Mutating an antibody Fv against a DUF3006 domain-containing protein

The site posed a problem of mixed chemistry. On this DUF3006 domain-containing protein from Bacillota, exposed valine, leucine and tryptophan side chains lay among charged and polar ones, across several strands, their loops and a neighbouring helix. A binder had to cover the greasy patches while leaving the polar groups with partners or with water. No binding was measured, as the structures were predictions and every outcome was inferred from them.

Target sequence: MAISERQAMVIDRIVDGVWAVLLSGDGQKQLTVPVEKLPAGSREGMWLQVRLEDGRLVEAELDLEKTEEVKARIQLKRARLLERMQRREGGT

Starting Fv: VH: EVQLVESGGGLVQPGGSLRLSCAASGFKDSIRHMHWVRQAPGKGLEWVAYINPNSGITSYADSVKGRFTISADTSKNTAYLQMNSLRAEDTAVYYCARFLGPRGSGKYYWGQGTLVTVSS VL: DIQMTQSPSSLSASVGDRVTITCRASQSIIDLFAWYQQKPGKAPKLLIYSASKLASGVPSRFSGSRSGTDFTLTISSLQPEDFATYYCQQFPDFPYTFGQGTKVEIK

Folding the sequences together gives this model.
């Protein structure tokens, strides 16, 4: 019986312009696929909604909402760090 | 000219803590894929930790999981390794590394390493 | 986890000899594989990436090849500066793993 799973994965690395390494959000699941199996416009750092059957990629769609959500979260963390540094170190 | 420079190594007692830094300079982009790899005296290479600051993903070797924390400050192009509950077997030269540029550039960068000695 | 089994652990050879070092992956890693040279007191230096591509500035006497899960580093004519320890590495899957190393001694 085929096991079908949907999940969010990020394009963590593109190797040699040919292979994309996808990771789950917790980094515990890894999948390497040819870049031509990814949706048009895929770049490193973009999140995908993927469907796997028996561990193989059968469907992938860009998740632009999650991509922007994660980007904003990272940008907020950077802003908070900079603000703490400026208060403690005089802003350099 | 691209450079990775580690700092923060030294002598520490078992159970102690140390924080390593890896400062990146000369890269066109902010830090992306940063790794720590260690080498005990006379031994081989052991991967320790990974961070992708853009995705928030981290990963650790089982031997350090729960004790070491990798982090990054992209505004300073610096990665850090916080090492807690240090053990004698953590004694090693610690390298920071940036493997793989996009598009198969073949540009893997290693720092020169910083020595951590955990003496019983 | 992917194990990288490297052989031999050490070898001695004369200047001019052809030297081969092998690494076997415990499962398919396609071409996501590298060879490094490391001299005492120095960081590893990339020799071969993508299993067979020569890194910039590396002499052409070094070459890499793949047959399935078997990877080979060849030095076609050993030079005195090739005295070093050589490591293989797979790198798409965490944890990244290295071979145990091959120490090359020149007679």
């Amino acid at each position: 019986m085929a096991i079908s799973e949907r999940q969010a994965m990020v394009i963590d690395r593109i190797v040699d312009g040919v292979w994309a390494v996808l990771l789950s959000g917790d980094g515990q699941k890894q999948l390497t696929v040819p870049v031509e199996k990814l949706p048009a416009g895929s770049r490193e750092g973009m999140w995908l909604q993927v469907r796997l059957e028996d561990g193989r990629l059968v469907e992938a769609e860009l998740d632009l909402e999650k991509t922007e959500e994660v980007k904003a979260r990272i940008q907020l963390k950077r802003a908070r760090l900079l603000e703490r540094m400026q208060r403690r170190e005089g802003g350099t | 000219e691209v450079q990775l420079v580690e700092s923060g190594g030294g002598l520490v007692q078992p159970g102690g803590s140390l924080r390593l830094s890896c400062a990146a300079s000369g890269f066109k982009d902010s830090i992306r894929h940063m790794h720590w790899v260690r080498q005990a005296p006379g031994k081989g290479l052991e991967w320790v930790a990974y961070i992708n600051p853009n995705s928030g993903i981290t990963s650790y070797a089982d031997s350090v999981k729960g004790r070491f924390t990798i982090s990054a400050d992209t505004s300073k192009n610096t990665a850090y390794l916080q090492m807690n509950s240090l053990r004698a077997e953590d004694t090693a030269v610690y390298y920071c590394a940036r493997f793989l540029g996009p598009r198969g550039s073949g540009k893997y960068y290693w720092g020169q390493g910083t020595l951590v000695t955990v003496s019983s | 986890d992917i194990q990288m089994t490297q052989s031999p652990s050490s070898l001695s050879a004369s200047v001019g000899d052809r030297v081969t070092i092998t690494c076997r992956a415990s499962q398919s890693i396609i071409d996501l594989f590298a060879w490094y040279q490391q001299k005492p007191g120095k960081a590893p230096k990339l020799l071969i990436y993508s299993a067979s591509k020569l890194a910039s500035g590396v002499p052409s006497r070094f070459s890499g090849s793949r047959s399935g899960t078997d990877f080979t580093l060849t030095i076609s004519s050993l030079q005195p500066e090739d005295f070093a320890t050589y490591y293989c590495q797979q790198f798409p899957d965490f944890p990244y793993t290295f071979g145990q190393g091959t120490k090359v001694e020149i007679k």

Numbering is sequential along each chain. H: and L: mark the binder's heavy and light chains, and residues without a prefix belong to the target. Each design was made from the current lead and compared with it, beginning with the starting Fv.

The first design carried H:p.His33Ser in CDR-H1, where the histidine lay against Arg13 and hydrogen-bonded to the backbone of Asp12. The variant was dropped, being predicted to bind the target worse. No reliable binding arrangement emerged. Serine was probably too short to take over the ring's contacts in this setting.

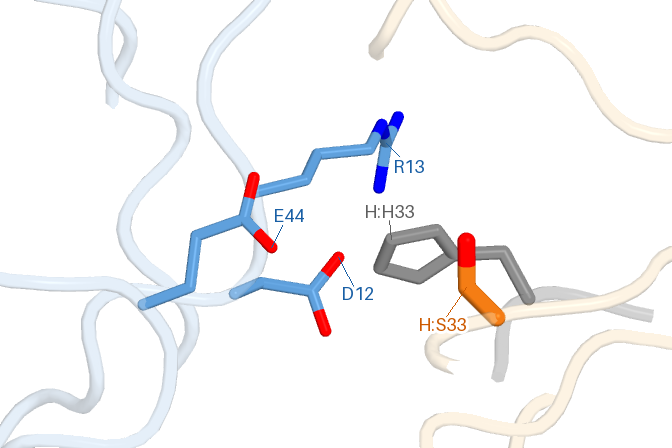
H:p.His33Ser with Asp12, Arg13 and Glu44, showing the old side chain in gray, the new one in orange and target residues in blue. Throughout, dashed lines are the polar contacts of just the one model drawn; the text counts only contacts that most of the models share.

In CDR-H3, H:p.Leu100Phe replaced a leucine that rested on Val15. This variant was predicted to bind about as strongly as the current lead and was not kept. The phenylalanine reached Arg13 as well as Val15, so there seemed to be room for a ring but little to gain from one.

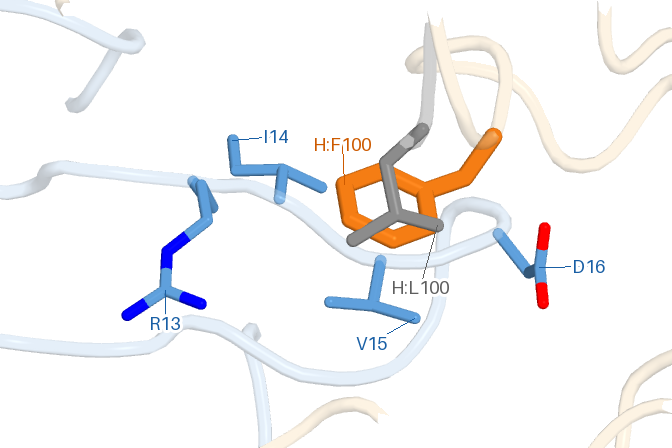
H:p.Leu100Phe with Arg13, Ile14, Val15 and Asp16.

L:p.Phe94Ala removed a CDR-L3 ring that packed against Arg13 and Gln30, from a residue whose backbone also hydrogen-bonded to Gln30. Once it was introduced, the modelled interaction weakened greatly, and the Fv could not be placed with confidence. Alanine retains the backbone groups, which pointed to the missing ring as the likely cause.

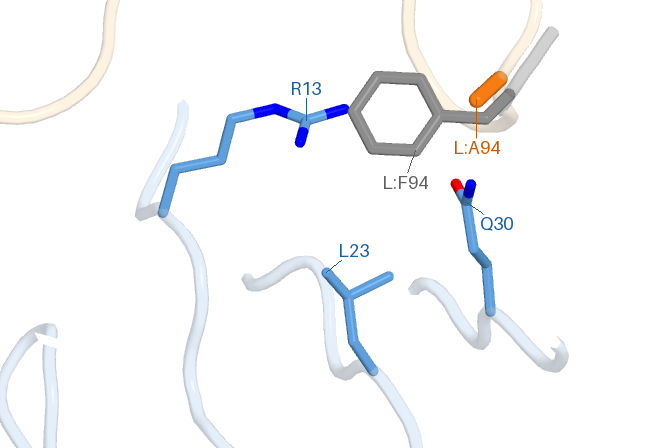
L:p.Phe94Ala with Arg13, Leu23 and Gln30.

H:p.Gly104Lys put a long, positive side chain on a CDR-H3 residue that only grazed Asp16 and Gly17. The predicted interface was about equal to that of the current lead, and the glycine stayed. Despite the acid nearby, the lysine found no lasting partner and presumably remained in solvent.

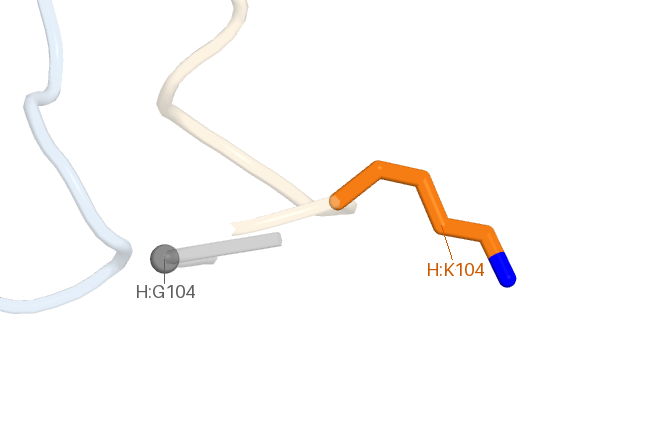
H:p.Gly104Lys, with the old binder laid onto the new pose and no target residue close enough to draw.

In CDR-H2, H:p.Ser55Asp altered a serine that sat against Val10. The variant was predicted to bind the target better and became the current lead. The aspartate still packed on Val10, and L:Asp93 gained a contact with Gln30. The new carboxylate also lay close to the like charge of Asp12, so the local chemistry did not readily explain the gain.

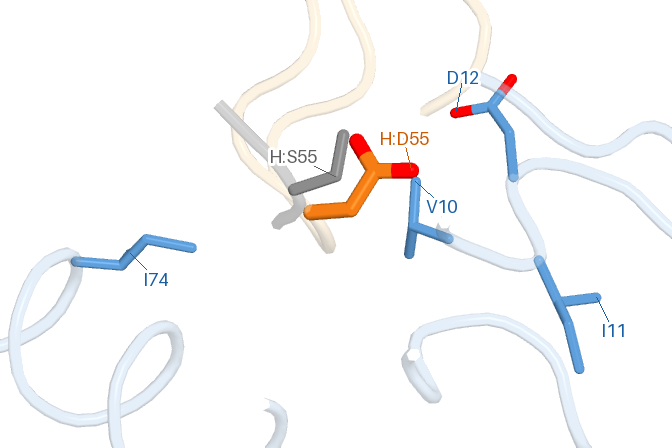
H:p.Ser55Asp with Val10, Ile11, Asp12 and Ile74.

The next design combined H:p.Asp55Tyr, H:p.Ile57Val and H:p.Ser59Pro in CDR-H2. The aspartate had lain on Val10 beside Asp12, the isoleucine had covered Val10, Leu23 and Gly25, and the serine had brushed Gly27. This variant was expected to bind far less strongly and was discarded. It had no dependable pose. A bulky ring, reduced packing or a proline-constrained backbone could each have been responsible.

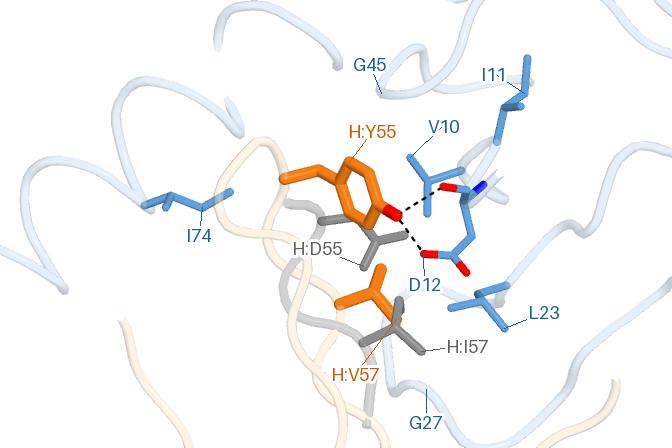
H:p.Asp55Tyr and H:p.Ile57Val with target residues including Val10, Asp12, Leu23 and Gly27.

L:p.Pro92Leu changed a CDR-L3 proline that lay against Thr32 in the current lead. With the leucine in place, the predicted interaction weakened sharply, and the proline was retained. The position of the Fv became uncertain. A larger hydrophobic side chain may have fitted poorly beside this strand, though no contacts were available to confirm that.

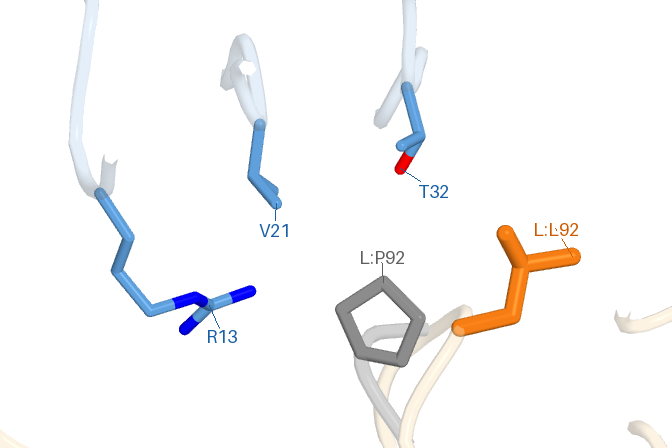
L:p.Pro92Leu, with the variant laid onto the earlier design's pose, beside Arg13, Val21 and Thr32.

H:p.Ile57Phe exchanged the CDR-H2 isoleucine covering Val10, Leu23 and Gly25 for an aromatic residue. The interface was computed to be far worse than that of the current lead. No trustworthy complex was obtained. Both side chains are hydrophobic, so shape was the likelier problem, with a broad, flat ring unable to settle where the isoleucine had.

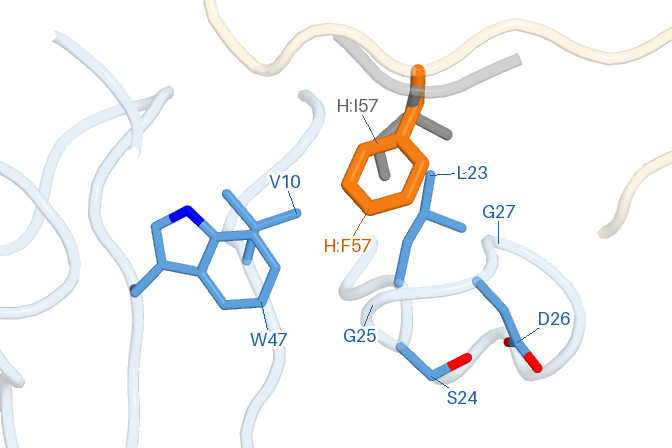
H:p.Ile57Phe with target residues including Val10, Leu23, Gly25 and Trp47.

H:p.His33Ala shortened the CDR-H1 histidine, which still rested on Arg13, to a methyl group. The variant was predicted to bind worse and was set aside. The Fv adopted a different pose, in which the alanine just reached Glu68. As with serine earlier, this suggested that the ring helped position the Fv as it then stood.

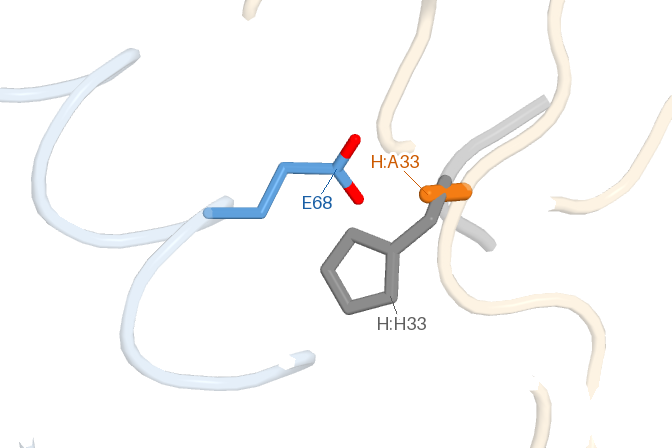
H:p.His33Ala, with the old binder laid onto the new pose, beside Glu68.

H:p.Asp55Ile replaced the CDR-H2 acid that touched Val10 and lay near Asp12. This variant was predicted to bind far more strongly and took over as the current lead. The isoleucine packed on both Val10 and Asp12, probably giving the valine a better nonpolar partner while removing the charge repulsion. Hydrogen bonds appeared from H:Asn54 to Arg78, from H:Ser59 to the Gly27 backbone, and from the H:Phe99 backbone to Arg13. Packing was lost between H:Ile57 and Val10, L:Leu32 and Val15, and L:Phe94 and Arg13, so the effect extended well beyond one side chain.

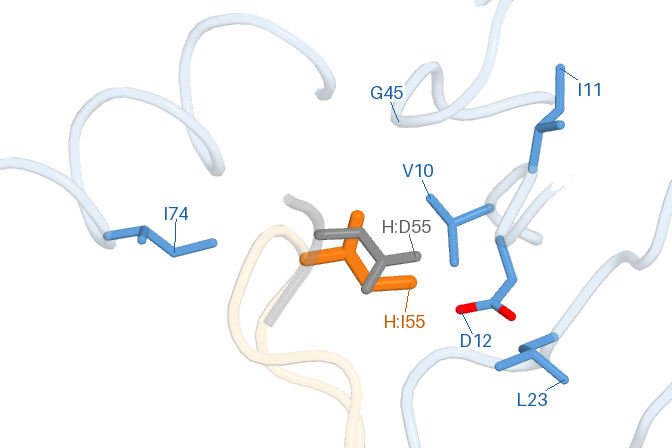
H:p.Asp55Ile with target residues including Val10, Asp12, Leu23 and Gly45.

H:p.His33Ser, H:p.Pro53Ser and H:p.Arg103Asp were then made together. The histidine had packed on Asp12 and Arg13, the CDR-H2 proline had skimmed Ile74 and Arg78, and the CDR-H3 arginine had no regular partner. Once they were introduced, the modelled interaction weakened, and none was kept. H:Ser33 hardly reached Arg13, H:Ser53 remained marginal and H:Asp103 stayed free, while L:Leu32 regained Val15. The lost histidine packing was the most visible cost, but it could not be separated from the other mutations.

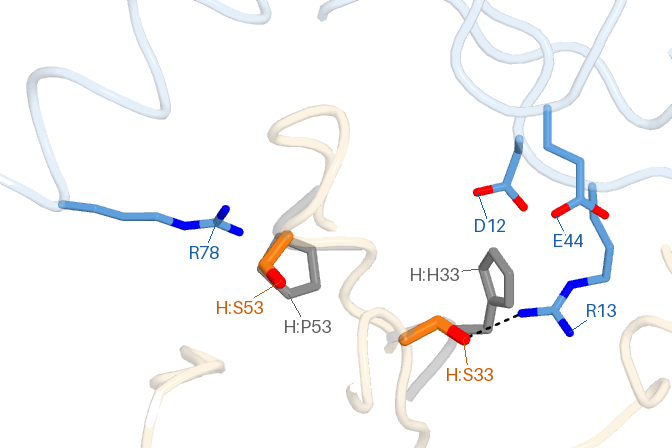
H:p.His33Ser and H:p.Pro53Ser with Asp12, Arg13, Glu44 and Arg78.

In CDR-L2, L:p.Ser50Ile replaced a serine that had hydrogen-bonded to Asp16 at the start and now touched it only lightly. The predicted interface was much poorer than that of the current lead. The isoleucine made no consistent contact. H:Arg103 came to rest on Trp19, but the H:Phe99 bond to Arg13 and the packing of L:Ile30 on Thr32 disappeared. A branched hydrocarbon probably suited the neighbourhood of a carboxylate less well than a small hydroxyl did.

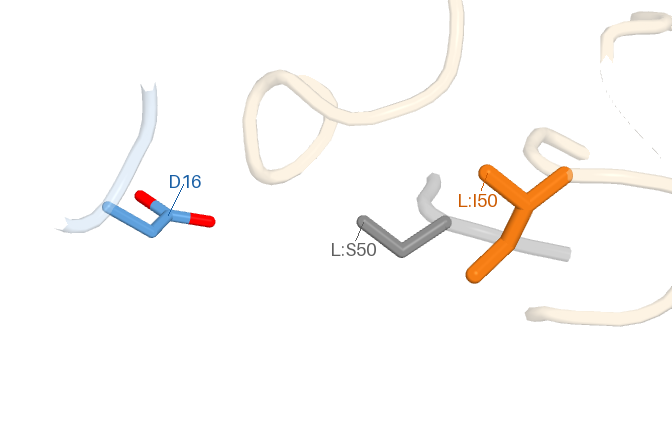
L:p.Ser50Ile with Asp16.

Another design joined H:p.Ile55Leu, H:p.Ser105Glu and L:p.Ile30Lys. H:Ile55 had packed on Val10 and Asp12, H:Ser105 in CDR-H3 had grazed Asp16, and L:Ile30 in CDR-L1 had lain on Trp19 and Thr32. The variant was dropped, with far worse predicted binding. The leucine kept both contacts, the glutamate had none, and the lysine kept only Trp19. Backbone hydrogen bonds from H:Phe99 to Arg13 and from L:Pro92 to Gln30 were also lost. Placing a charge on the Trp19 patch was one plausible cause, though it was never tested alone.

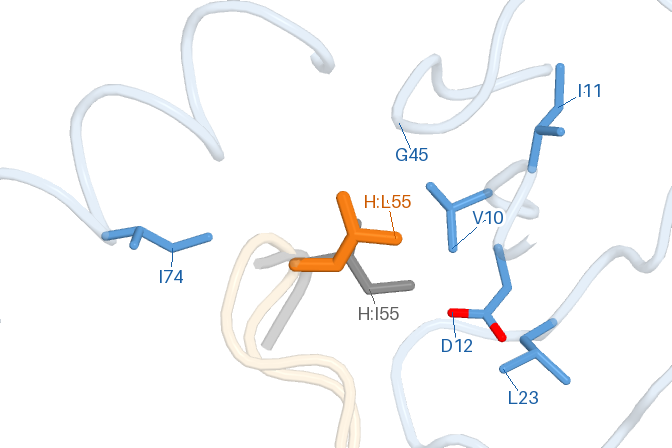
H:p.Ile55Leu with target residues including Val10, Asp12, Leu23 and Gly45.

H:p.His33Ser was next combined with H:p.Phe99Met and L:p.Pro92Asp. The histidine had packed on Asp12 and Arg13, while the phenylalanine and proline had bonded through their backbones to Arg13 and Gln30, respectively. This variant was expected to bind more strongly and became the current lead, carrying all three mutations forward. Neither H:Ser33 nor H:Met99 held a stable contact, and L:Asp92 preserved the backbone bond to Gln30. H:Ile57 returned to Val10 and L:Leu32 to Val15. Recovered hydrophobic packing may have outweighed the losses at Arg13. No single mutation could be credited, but the histidine was evidently dispensable in this combination.

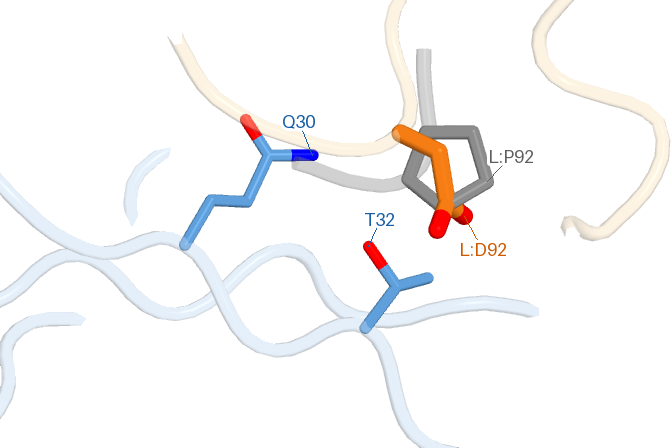
L:p.Pro92Asp with Gln30 and Thr32.

H:p.Ser105Glu was made alone, at a serine that by then had no persistent contact. The predicted interaction remained essentially unaltered, and the mutation was not adopted. The glutamate also stayed clear of the target. This hinted that the other mutations had caused the loss in its earlier combination, although the background had since changed.

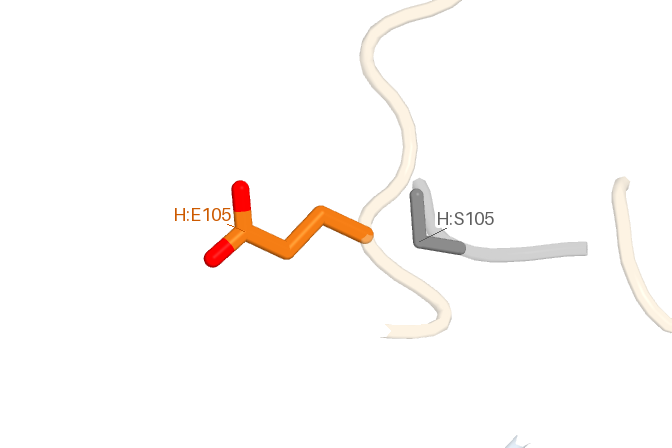
H:p.Ser105Glu, with no target residue close enough to draw.

In CDR-L1, L:p.Leu32His replaced a leucine that packed on Val15 and Thr32. The modelled interface was worse than that of the current lead. The histidine packed on and hydrogen-bonded to Thr32 but left Val15. L:Asp93 gained a salt bridge to Lys29 and L:Phe94 met Gln30, whereas H:Ile55 lost its packing on Gly45, H:Thr74 on Arg78 and H:Lys76 on Met85. The new polar bonds apparently did not repay the lost packing.

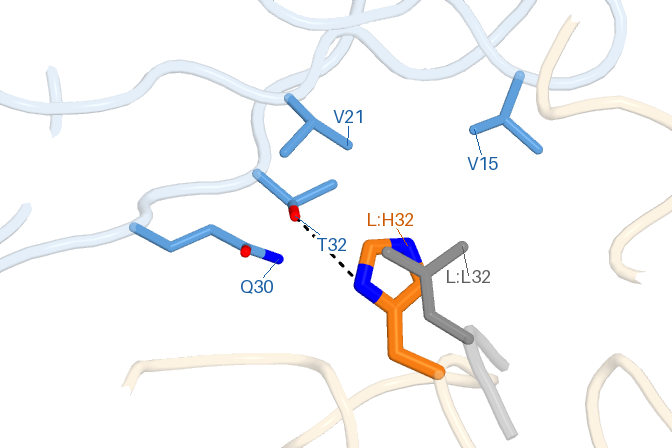
L:p.Leu32His with Val15, Val21, Gln30 and Thr32.

The best design overall carried H:p.His33Ser, H:p.Ser55Ile, H:p.Phe99Met and L:p.Pro92Asp relative to the start. It had a confidently modelled interface and was predicted to bind far better than the starting Fv.

Final Fv: VH: EVQLVESGGGLVQPGGSLRLSCAASGFKDSIRSMHWVRQAPGKGLEWVAYINPNIGITSYADSVKGRFTISADTSKNTAYLQMNSLRAEDTAVYYCARMLGPRGSGKYYWGQGTLVTVSS VL: DIQMTQSPSSLSASVGDRVTITCRASQSIIDLFAWYQQKPGKAPKLLIYSASKLASGVPSRFSGSRSGTDFTLTISSLQPEDFATYYCQQFDDFPYTFGQGTKVEIK

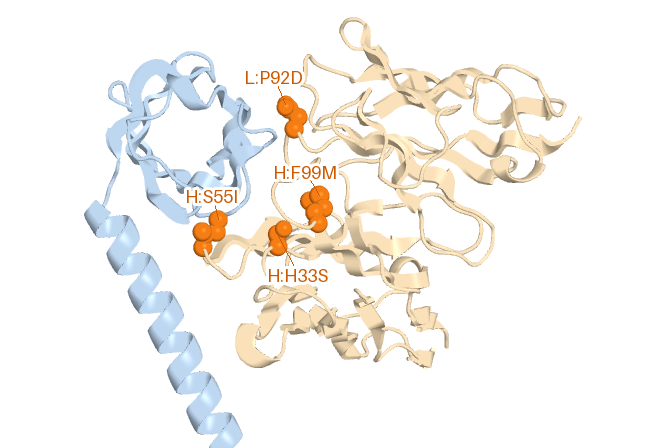
The whole final complex, with the target in pale blue, the binder in pale orange and side chains that differ from the start as orange spheres.

The predictions favored aliphatic side chains on the target's hydrophobic patches: H:Ile55 and H:Ile57 over Val10 and its neighbours, L:Leu32 on Val15, and L:Ile30 on Trp19. Isoleucine at H:55 gave the largest gain traceable to one mutation. They also favored keeping the ring of L:Phe94, which ended on Leu23 and Gly27, and a small polar residue at L:50 facing Asp16.

Polar partners surrounded that packing in the final model. H:Tyr50 and H:Asn52 hydrogen-bonded to Asp12, H:Asn54 and framework H:Thr74 to Arg78, and H:Ser59 to the Gly27 backbone. H:Arg32 paired with Glu44 and L:Lys53 with Asp16, while CDR-L3 held Gln30 largely through backbone hydrogen bonds. Most of these positions were never mutated alone, so their individual worth remained unknown.

The predictions disfavored phenylalanine at H:57, leucine at L:92, isoleucine at L:50, histidine at L:32 and alanine at L:94. A small residue at H:33 appeared in an improved design only alongside H:Met99 and L:Asp92, and charges added at H:104 or H:105, out of steady reach of the target, brought no predicted benefit.